# Fitting a helical minibinder to an AraC effector-binding domain

A site that mixes aromatic rings with amides and carboxylates poses a chemical problem: a binder must cover the nonpolar surface without leaving polar groups stripped of water and unpaired. The target here, a bacterial AraC effector-binding domain-containing protein, presents such a site to a 72-residue minibinder. Every structure and binding effect described below is computed, not measured.

Target sequence: MSTQNAQDYEVKAGFEKLDGFTVVGLSVITDNESGADAINQIWEDFFEKQVGQQVEDIRENDFIYAVYSDYEGDHTKPYRFTLGYKLKDAQAAVPDGLHTVVTETADYAMLSAAGEQPKALVEAWTAIWQSDLDRRFTTDFEIYGPRFFEEGLNEILLCIGVNNTEE

Starting binder: MDLYNIYAVKRLVMQIKYHMDKFDSKLPKLSKADEEEREEIIEELIKIFDKIMDLISELIELLEEIKEEENQ

The two are predicted to dock like this:
């Protein structure tokens, strides 16, 4: 396709207050230095165990959320990684063997990582780690929705919890 | 060879698995559908497989590119 304006897709960058929500899925404790295999394994297990079908009646939508939580410190320390679906009702009973995590109501820095994956996602996280963002280190998450699965953009939305600035 | 190539392959496989999971969740609805709903469901199932076919083609192309890079 000839592109006189090559980049017509929206870039979601900025800060937005997001209410907390509950994600149900599979969970693992890992870290950024050695955790790539664990995260890839949890994705494989997610589909093998048919987590989506297990929670079909209790999930709010078809988006898959990857949630980083229970940080022991900053990005150099262990954390919990949870892969799952958002619950319609935070108090819903969940299937045995699945884990729940609650995201914090907070301001989030929002970034789009689109195109060649996993390179785009790695570059986005690298930029966050090198940034001056005043991160909360409570919960951060990635959203895998239609722009990743359906529309060929391979877009993952990153939501990074930050401390609110006065004014 | 390249860690990014390995994960790019895994990413395409994950997308294929996502669409297969959608197919599996939608297929049982055929038994409860009236005639009009059944036609819509079948059309959606066909679109899911069309997407899977595109992803498989992309995966084959990626594997061919990796093979060529290793011959460099």

The binder meets the target through helix 1. Its R11, M14, Q15, K17 and Y18 lie across an aromatic patch formed by target W43, F47, F148 and F149. On either side, binder K10 and K22 make salt bridges with target E44 and E150, respectively.

All mutations are in the binder. Each mutant is built from and compared with the reference, the best design so far, and its mutations carry forward only if it becomes the new reference.

## K17L+Y18E+K22H

As long as K17L+Y18E+K22H is included, the binder is predicted to fall far short of the reference. The mutant cannot be placed reliably, so only the old contacts offer clues. Binder K17 rests on target F47, Y18 on target F47, I64 and F149, and K22 pairs with target E150. A carboxylate among nonpolar groups and a mostly neutral histidine replacing lysine could both be costly.

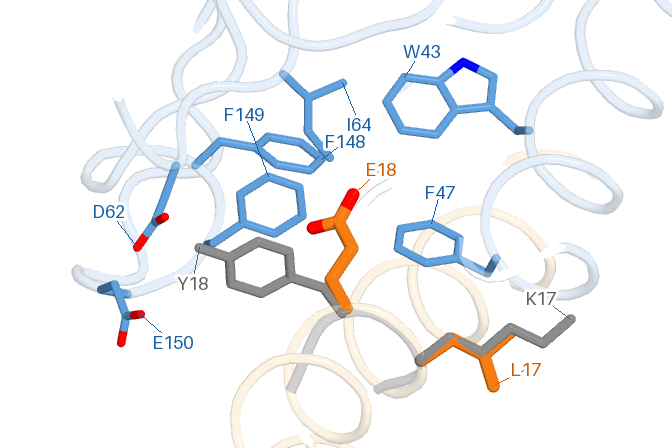
Y18E and K17L laid onto the earlier design's pose near target F47, I64 and F149, with old side chains gray, new ones orange and target residues blue. In every panel, a dashed line is a polar contact in that particular model; the text follows the consensus of the predictions, so the two can differ.

## Y7S+Y18V

Put simply, Y7S+Y18V is expected to make this binder stick much less tightly. In the reference, Y7 hydrogen-bonds to target N40 and lies against target P118, while binder Y18 sits in the aromatic patch. No dependable arrangement emerges for the mutant, but serine and valine probably lack the reach of the rings they replace.

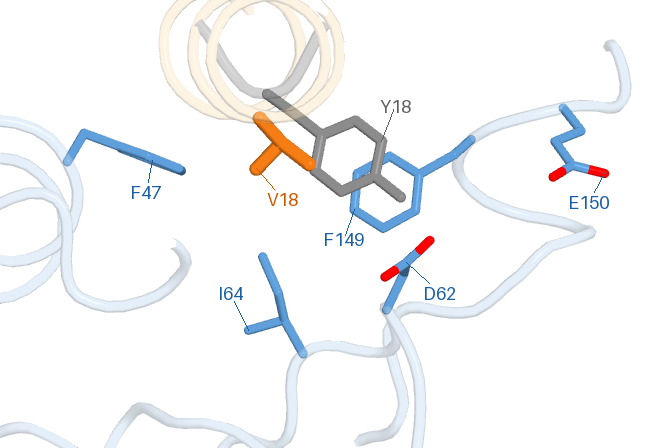
Y18V beside target F47, I64 and F149.

## Y4D+K51R

With Y4D+K51R, predicted binding comes out about equal to the reference. Binder position 4 gives up its contact with target K119, and binder K10 loses its salt bridge to target E44. On binder helix 2, R51 hydrogen-bonds to the backbone of target F149 and leans on target E150, both of which lysine only grazes. Gains and losses may cancel.

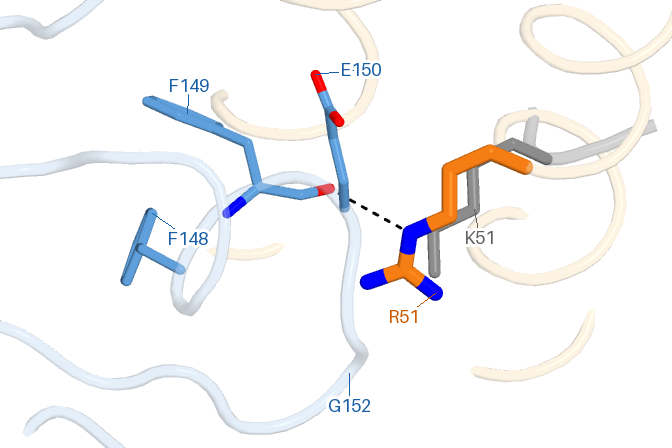
K51R near target F149, E150 and G152.

## M53R+L55F

As long as it carries M53R+L55F, the binder is predicted to outbind the reference. Binder position 53 makes no lasting target contact before or after. F55, however, reaches target F149, which leucine does not, and binder K22 gains a salt bridge with target D62. Extra aromatic packing from helix 2 is a plausible explanation, though neither mutation is tested alone. This mutant becomes the reference.

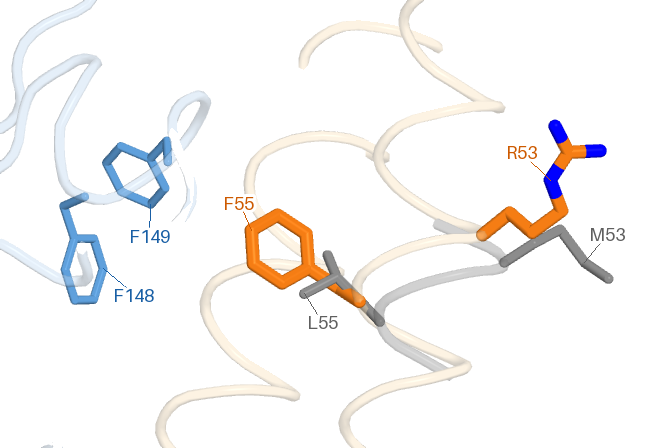
L55F and M53R, shown with target F148 and F149.

## Y7M+D21E

In short, Y7M+D21E leaves the modelled grip much as before. In the current reference, Y7 touches target A36, N40 and P118 and hydrogen-bonds to target D37; methionine keeps only P118. Binder D21 hydrogen-bonds to target Q53, whereas the longer E21 lies along target Q50, G52 and Q53, bonding to the backbone of the latter two. This may offset the missing ring and the loss of binder K10's salt bridge.

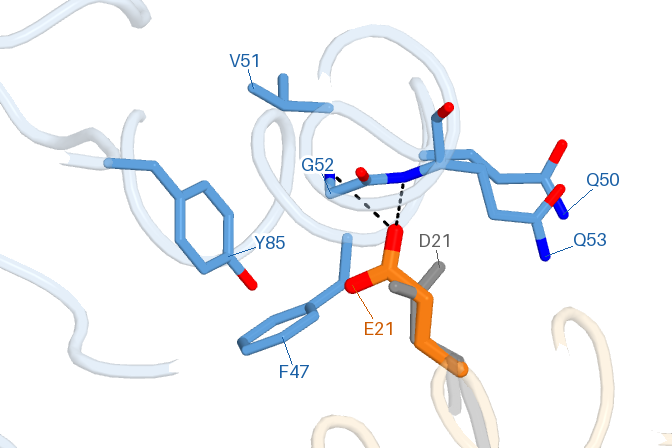
D21E beside target Q50, G52 and Q53.

## Y4I+M14R+H19N

With Y4I+M14R+H19N, computed binding comes out weaker than for the reference. Binder Y4 contacts target K119 and V122, but isoleucine only brushes target P118. Binder R14 keeps methionine's contacts with target W43 and F47, trading target F148 for a hydrogen bond to target N40. Binder N19 preserves histidine's bond to the backbone of target F149.

Packing also disappears between binder Y7 and target N40, and between binder Q15 and target F149. These scattered losses may add up, but no single mutation can be blamed.

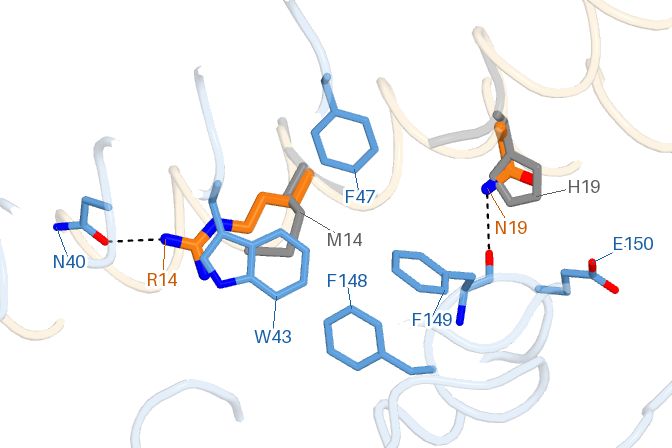
M14R and H19N among target N40, W43, F47, F148 and F149.

## A8V+K51R

As long as A8V+K51R is present, the binder is expected to track the reference closely. Binder V8 merely skims target Q117 and P118, as alanine does, and binder R51 repeats lysine's packing and backbone hydrogen bond at target E150. Binder Y4 picks up contact with target E116, including a hydrogen bond, without evident benefit.

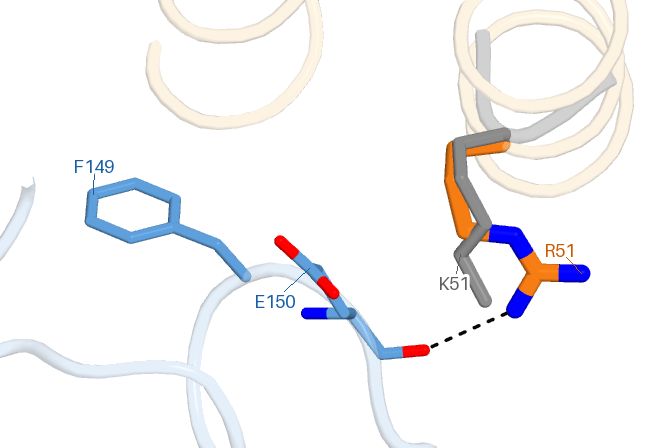
K51R next to target F149 and E150.

## R11T+Q15Y

Put simply, R11T+Q15Y makes the predicted hold far looser. In the reference, R11 lies against target F148, while Q15 fits against target F148 and F149 and hydrogen-bonds to the F148 backbone and target N154. The mutant's placement is too uncertain to read. Threonine may be too short, and tyrosine too bulky for the space that glutamine occupies.

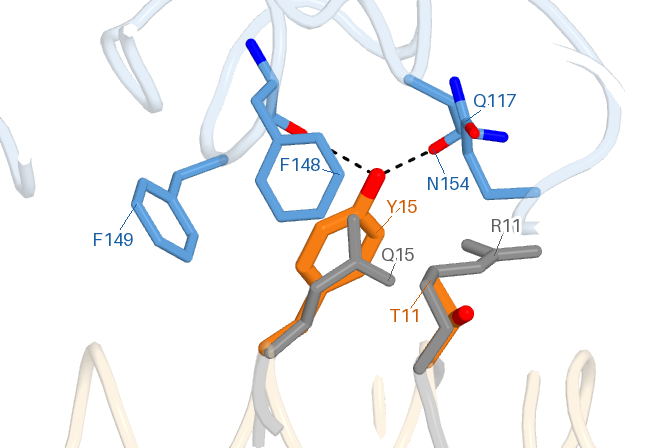
Q15Y and R11T with target Q117, F148, F149 and N154.

## R11F+P28K

With R11F+P28K, predicted binding comes out stronger than for the reference. Binder F11 retains arginine's contact with target F148 and adds target Q117 and P118, suggesting that a broad nonpolar face suits this spot. Binder K28 hydrogen-bonds to target Q53, where proline has no regular partner, and removing proline may also steady the helix. Either mutation could contribute, and both enter the new reference.

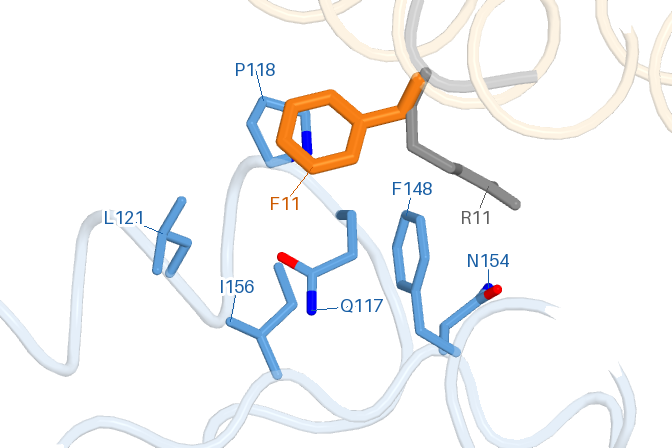
R11F among target Q117, P118, L121 and F148.

## M14Q+Y18H

As long as M14Q+Y18H is included, the binder is predicted to underperform the reference. Binder Q14 still meets target W43 and F47 but loses target F148. Binder H18 stays against target F47 and F149 and touches target D62, yet lacks tyrosine's contact with target I64 and its bond to the D62 backbone. Binder S25 also slips off target Q53. Poorer coverage of the nonpolar patch is a likely cause.

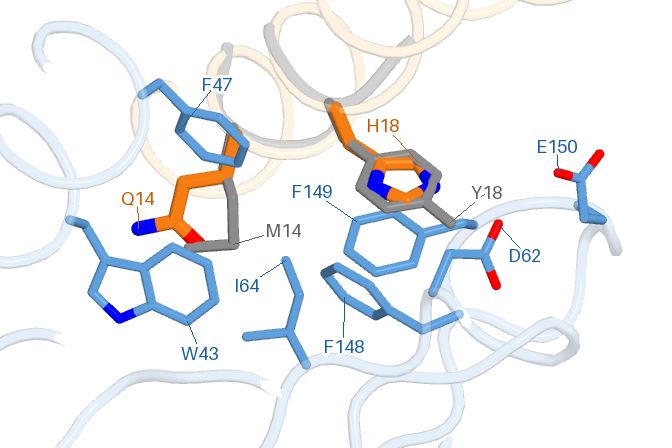
Y18H and M14Q with target W43, F47, D62, I64, F148 and F149.

## K17H+D24N+F55R

In plain terms, K17H+D24N+F55R is expected to make this binder stick less tightly. Binder H17 rests on target F47 as lysine does, but binder N24 loses aspartate's hydrogen bond to target Q53, and binder R55 abandons target F149. Binder D21 and S25 also lose contacts with target Q53. A new salt bridge from binder K51 to target E150 apparently cannot make up the difference.

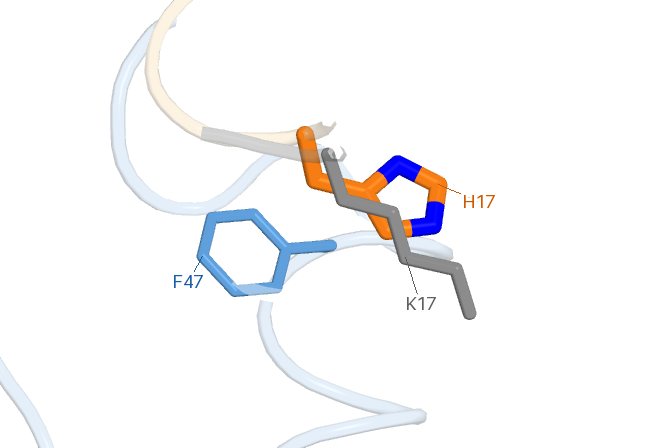
K17H beside target F47.

## K29E+F55I

With K29E+F55I, modelled binding comes out weaker than for the reference. Reversing the charge of binder K29 removes its salt bridge to target E56 and may introduce repulsion. Binder I55, like leucine and arginine there, fails to reach target F149. Binder D21 and S25 also lose packing against target Q53, so the cost could have several sources.

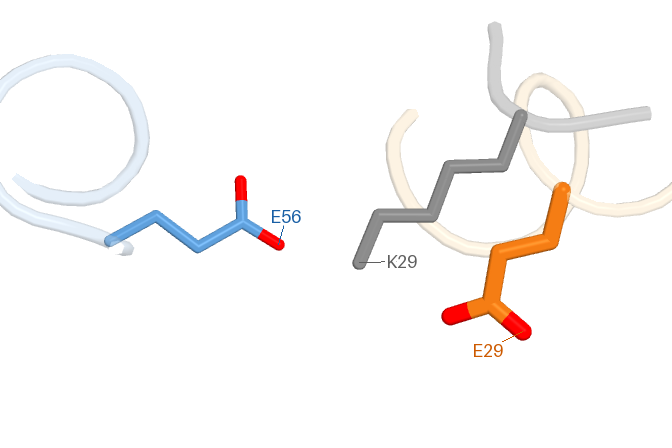
K29E near target E56.

## Y4M+Q15K

As long as it carries Y4M+Q15K, the binder is predicted to stay level with the reference. Binder M4 covers target P118 and K119 just as tyrosine does. Binder K15, a flexible hydrogen-bond donor like glutamine, keeps the bonds to the target's F148 backbone and N154. It loses contact with target F149, while binder H19 gains contact with target E150, so the interface changes little overall.

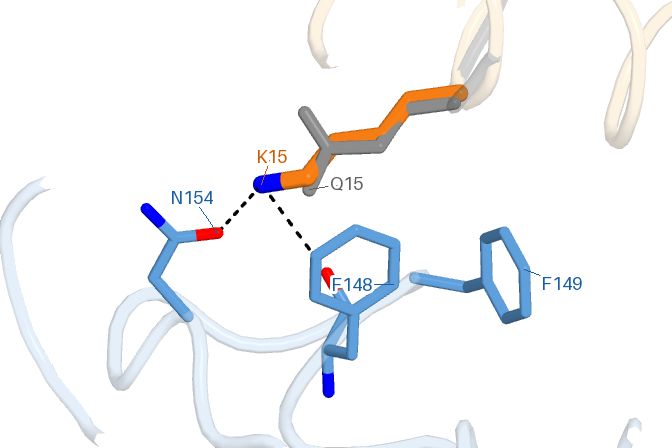
Q15K with target F148, F149 and N154.

## Y4M+M14R

Put simply, Y4M+M14R is predicted to make this binder stick more tightly. Binder M4 again preserves tyrosine's contacts, and binder R14 again exchanges target F148 for a hydrogen bond to target N40 while lying against target W43 and F47. Binder Y7 now reaches target A36, and binder F11 reaches target L121. This mutant becomes the reference.

Arginine can lie against rings while donating hydrogen bonds, yet M14R also appears in the Y4I+M14R+H19N mutant, which is predicted to bind more weakly. Context probably matters: the accompanying mutations differ, and binder F11 now covers target F148.

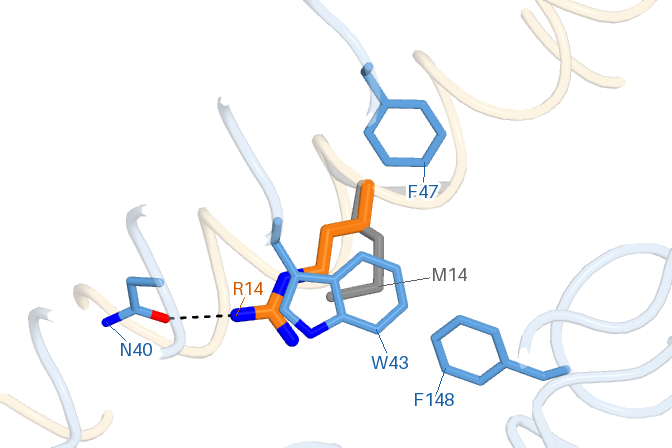
M14R among target N40, W43, F47 and F148.

## Y7Q+S25L+K51Y

With Y7Q+S25L+K51Y, computed binding comes out stronger than for the reference. Binder Q7 swaps tyrosine's packing against target A36 and N40 for a hydrogen bond to N40, keeping target P118. Binder L25 replaces serine's hydrogen bond to target E56 with packing against target Q53 and E56. Binder Y51 stays against target E150 without lysine's backbone bond.

Elsewhere, binder H19 settles onto target F149, and binder D21 releases target Q53. These mixed exchanges do not reveal the source of the gain. All three mutations carry forward.

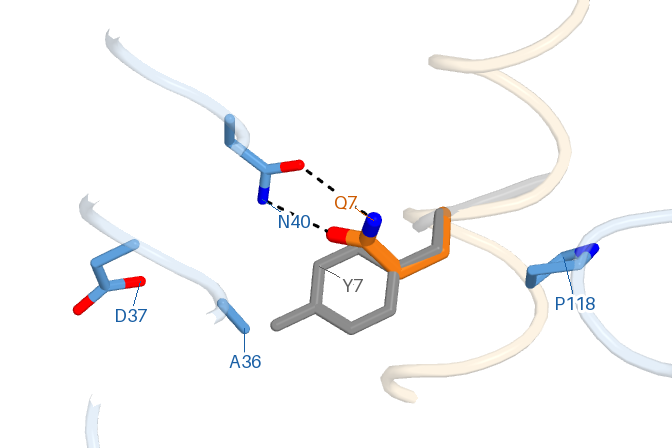
Y7Q near target A36, D37, N40 and P118.

## R14V+Y18N

As long as R14V+Y18N is included, the binder is expected to trail the reference by a wide margin. In the reference, R14 and Y18 together cover target W43, F47, I64 and F149 and hydrogen-bond to the target's N40 and D62 backbone. The mutant has no trustworthy bound structure, but its shorter side chains probably leave much of that surface uncovered.

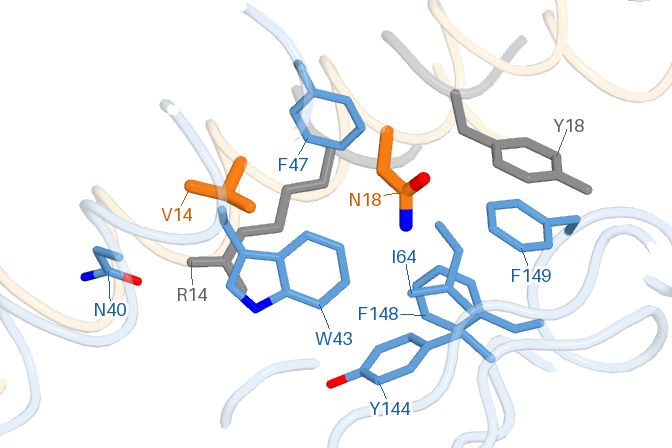
Y18N and R14V with target N40, W43, F47, I64 and F149.

## The resulting design

The best design overall is the Y7Q+S25L+K51Y mutant. It differs from the starting binder by Y4M+Y7Q+R11F+M14R+S25L+P28K+K51Y+M53R+L55F and is predicted to bind far more strongly, through a confidently modelled interface.

Final binder: MDLMNIQAVKFLVRQIKYHMDKFDLKLKKLSKADEEEREEIIEELIKIFDYIRDFISELIELLEEIKEEENQ

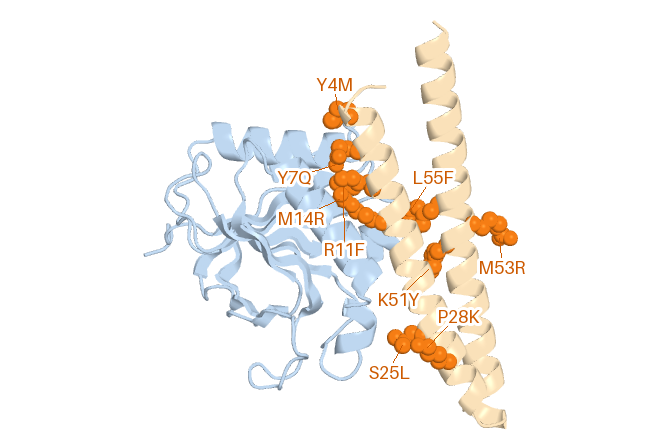
The whole final complex, with the target pale blue, the binder pale orange and side chains that differ from the start as orange spheres.

## What this target wants from a binder

The predictions favor large side chains over the target's aromatic patch: binder Y18 against target F47, I64 and F149, binder F11 between target P118 and F148, and binder F55 against target F149. Between them, they favor long side chains that can both pack and donate hydrogen bonds, with glutamine or lysine at binder position 15 and, in suitable company, arginine at 14.

Around this core, the favored design pairs binder K10 with target E44, binder K22 with target D62 and E150, and binder K29 with target E56. Binder positions 4, 7 and 51 accept varied chemistry, and leucine at 25 and lysine at 28 accompany predicted gains near target Q53.

Because the mutations come in groups, advice on single positions remains an inference. The most consistent warning concerns binder Y18, since every mutant that replaces it has weaker predicted binding. The predictions also argue against short branched residues at binder positions 11 and 14, a bulky ring at 15, a negative charge at 29, and giving up the ring at 55.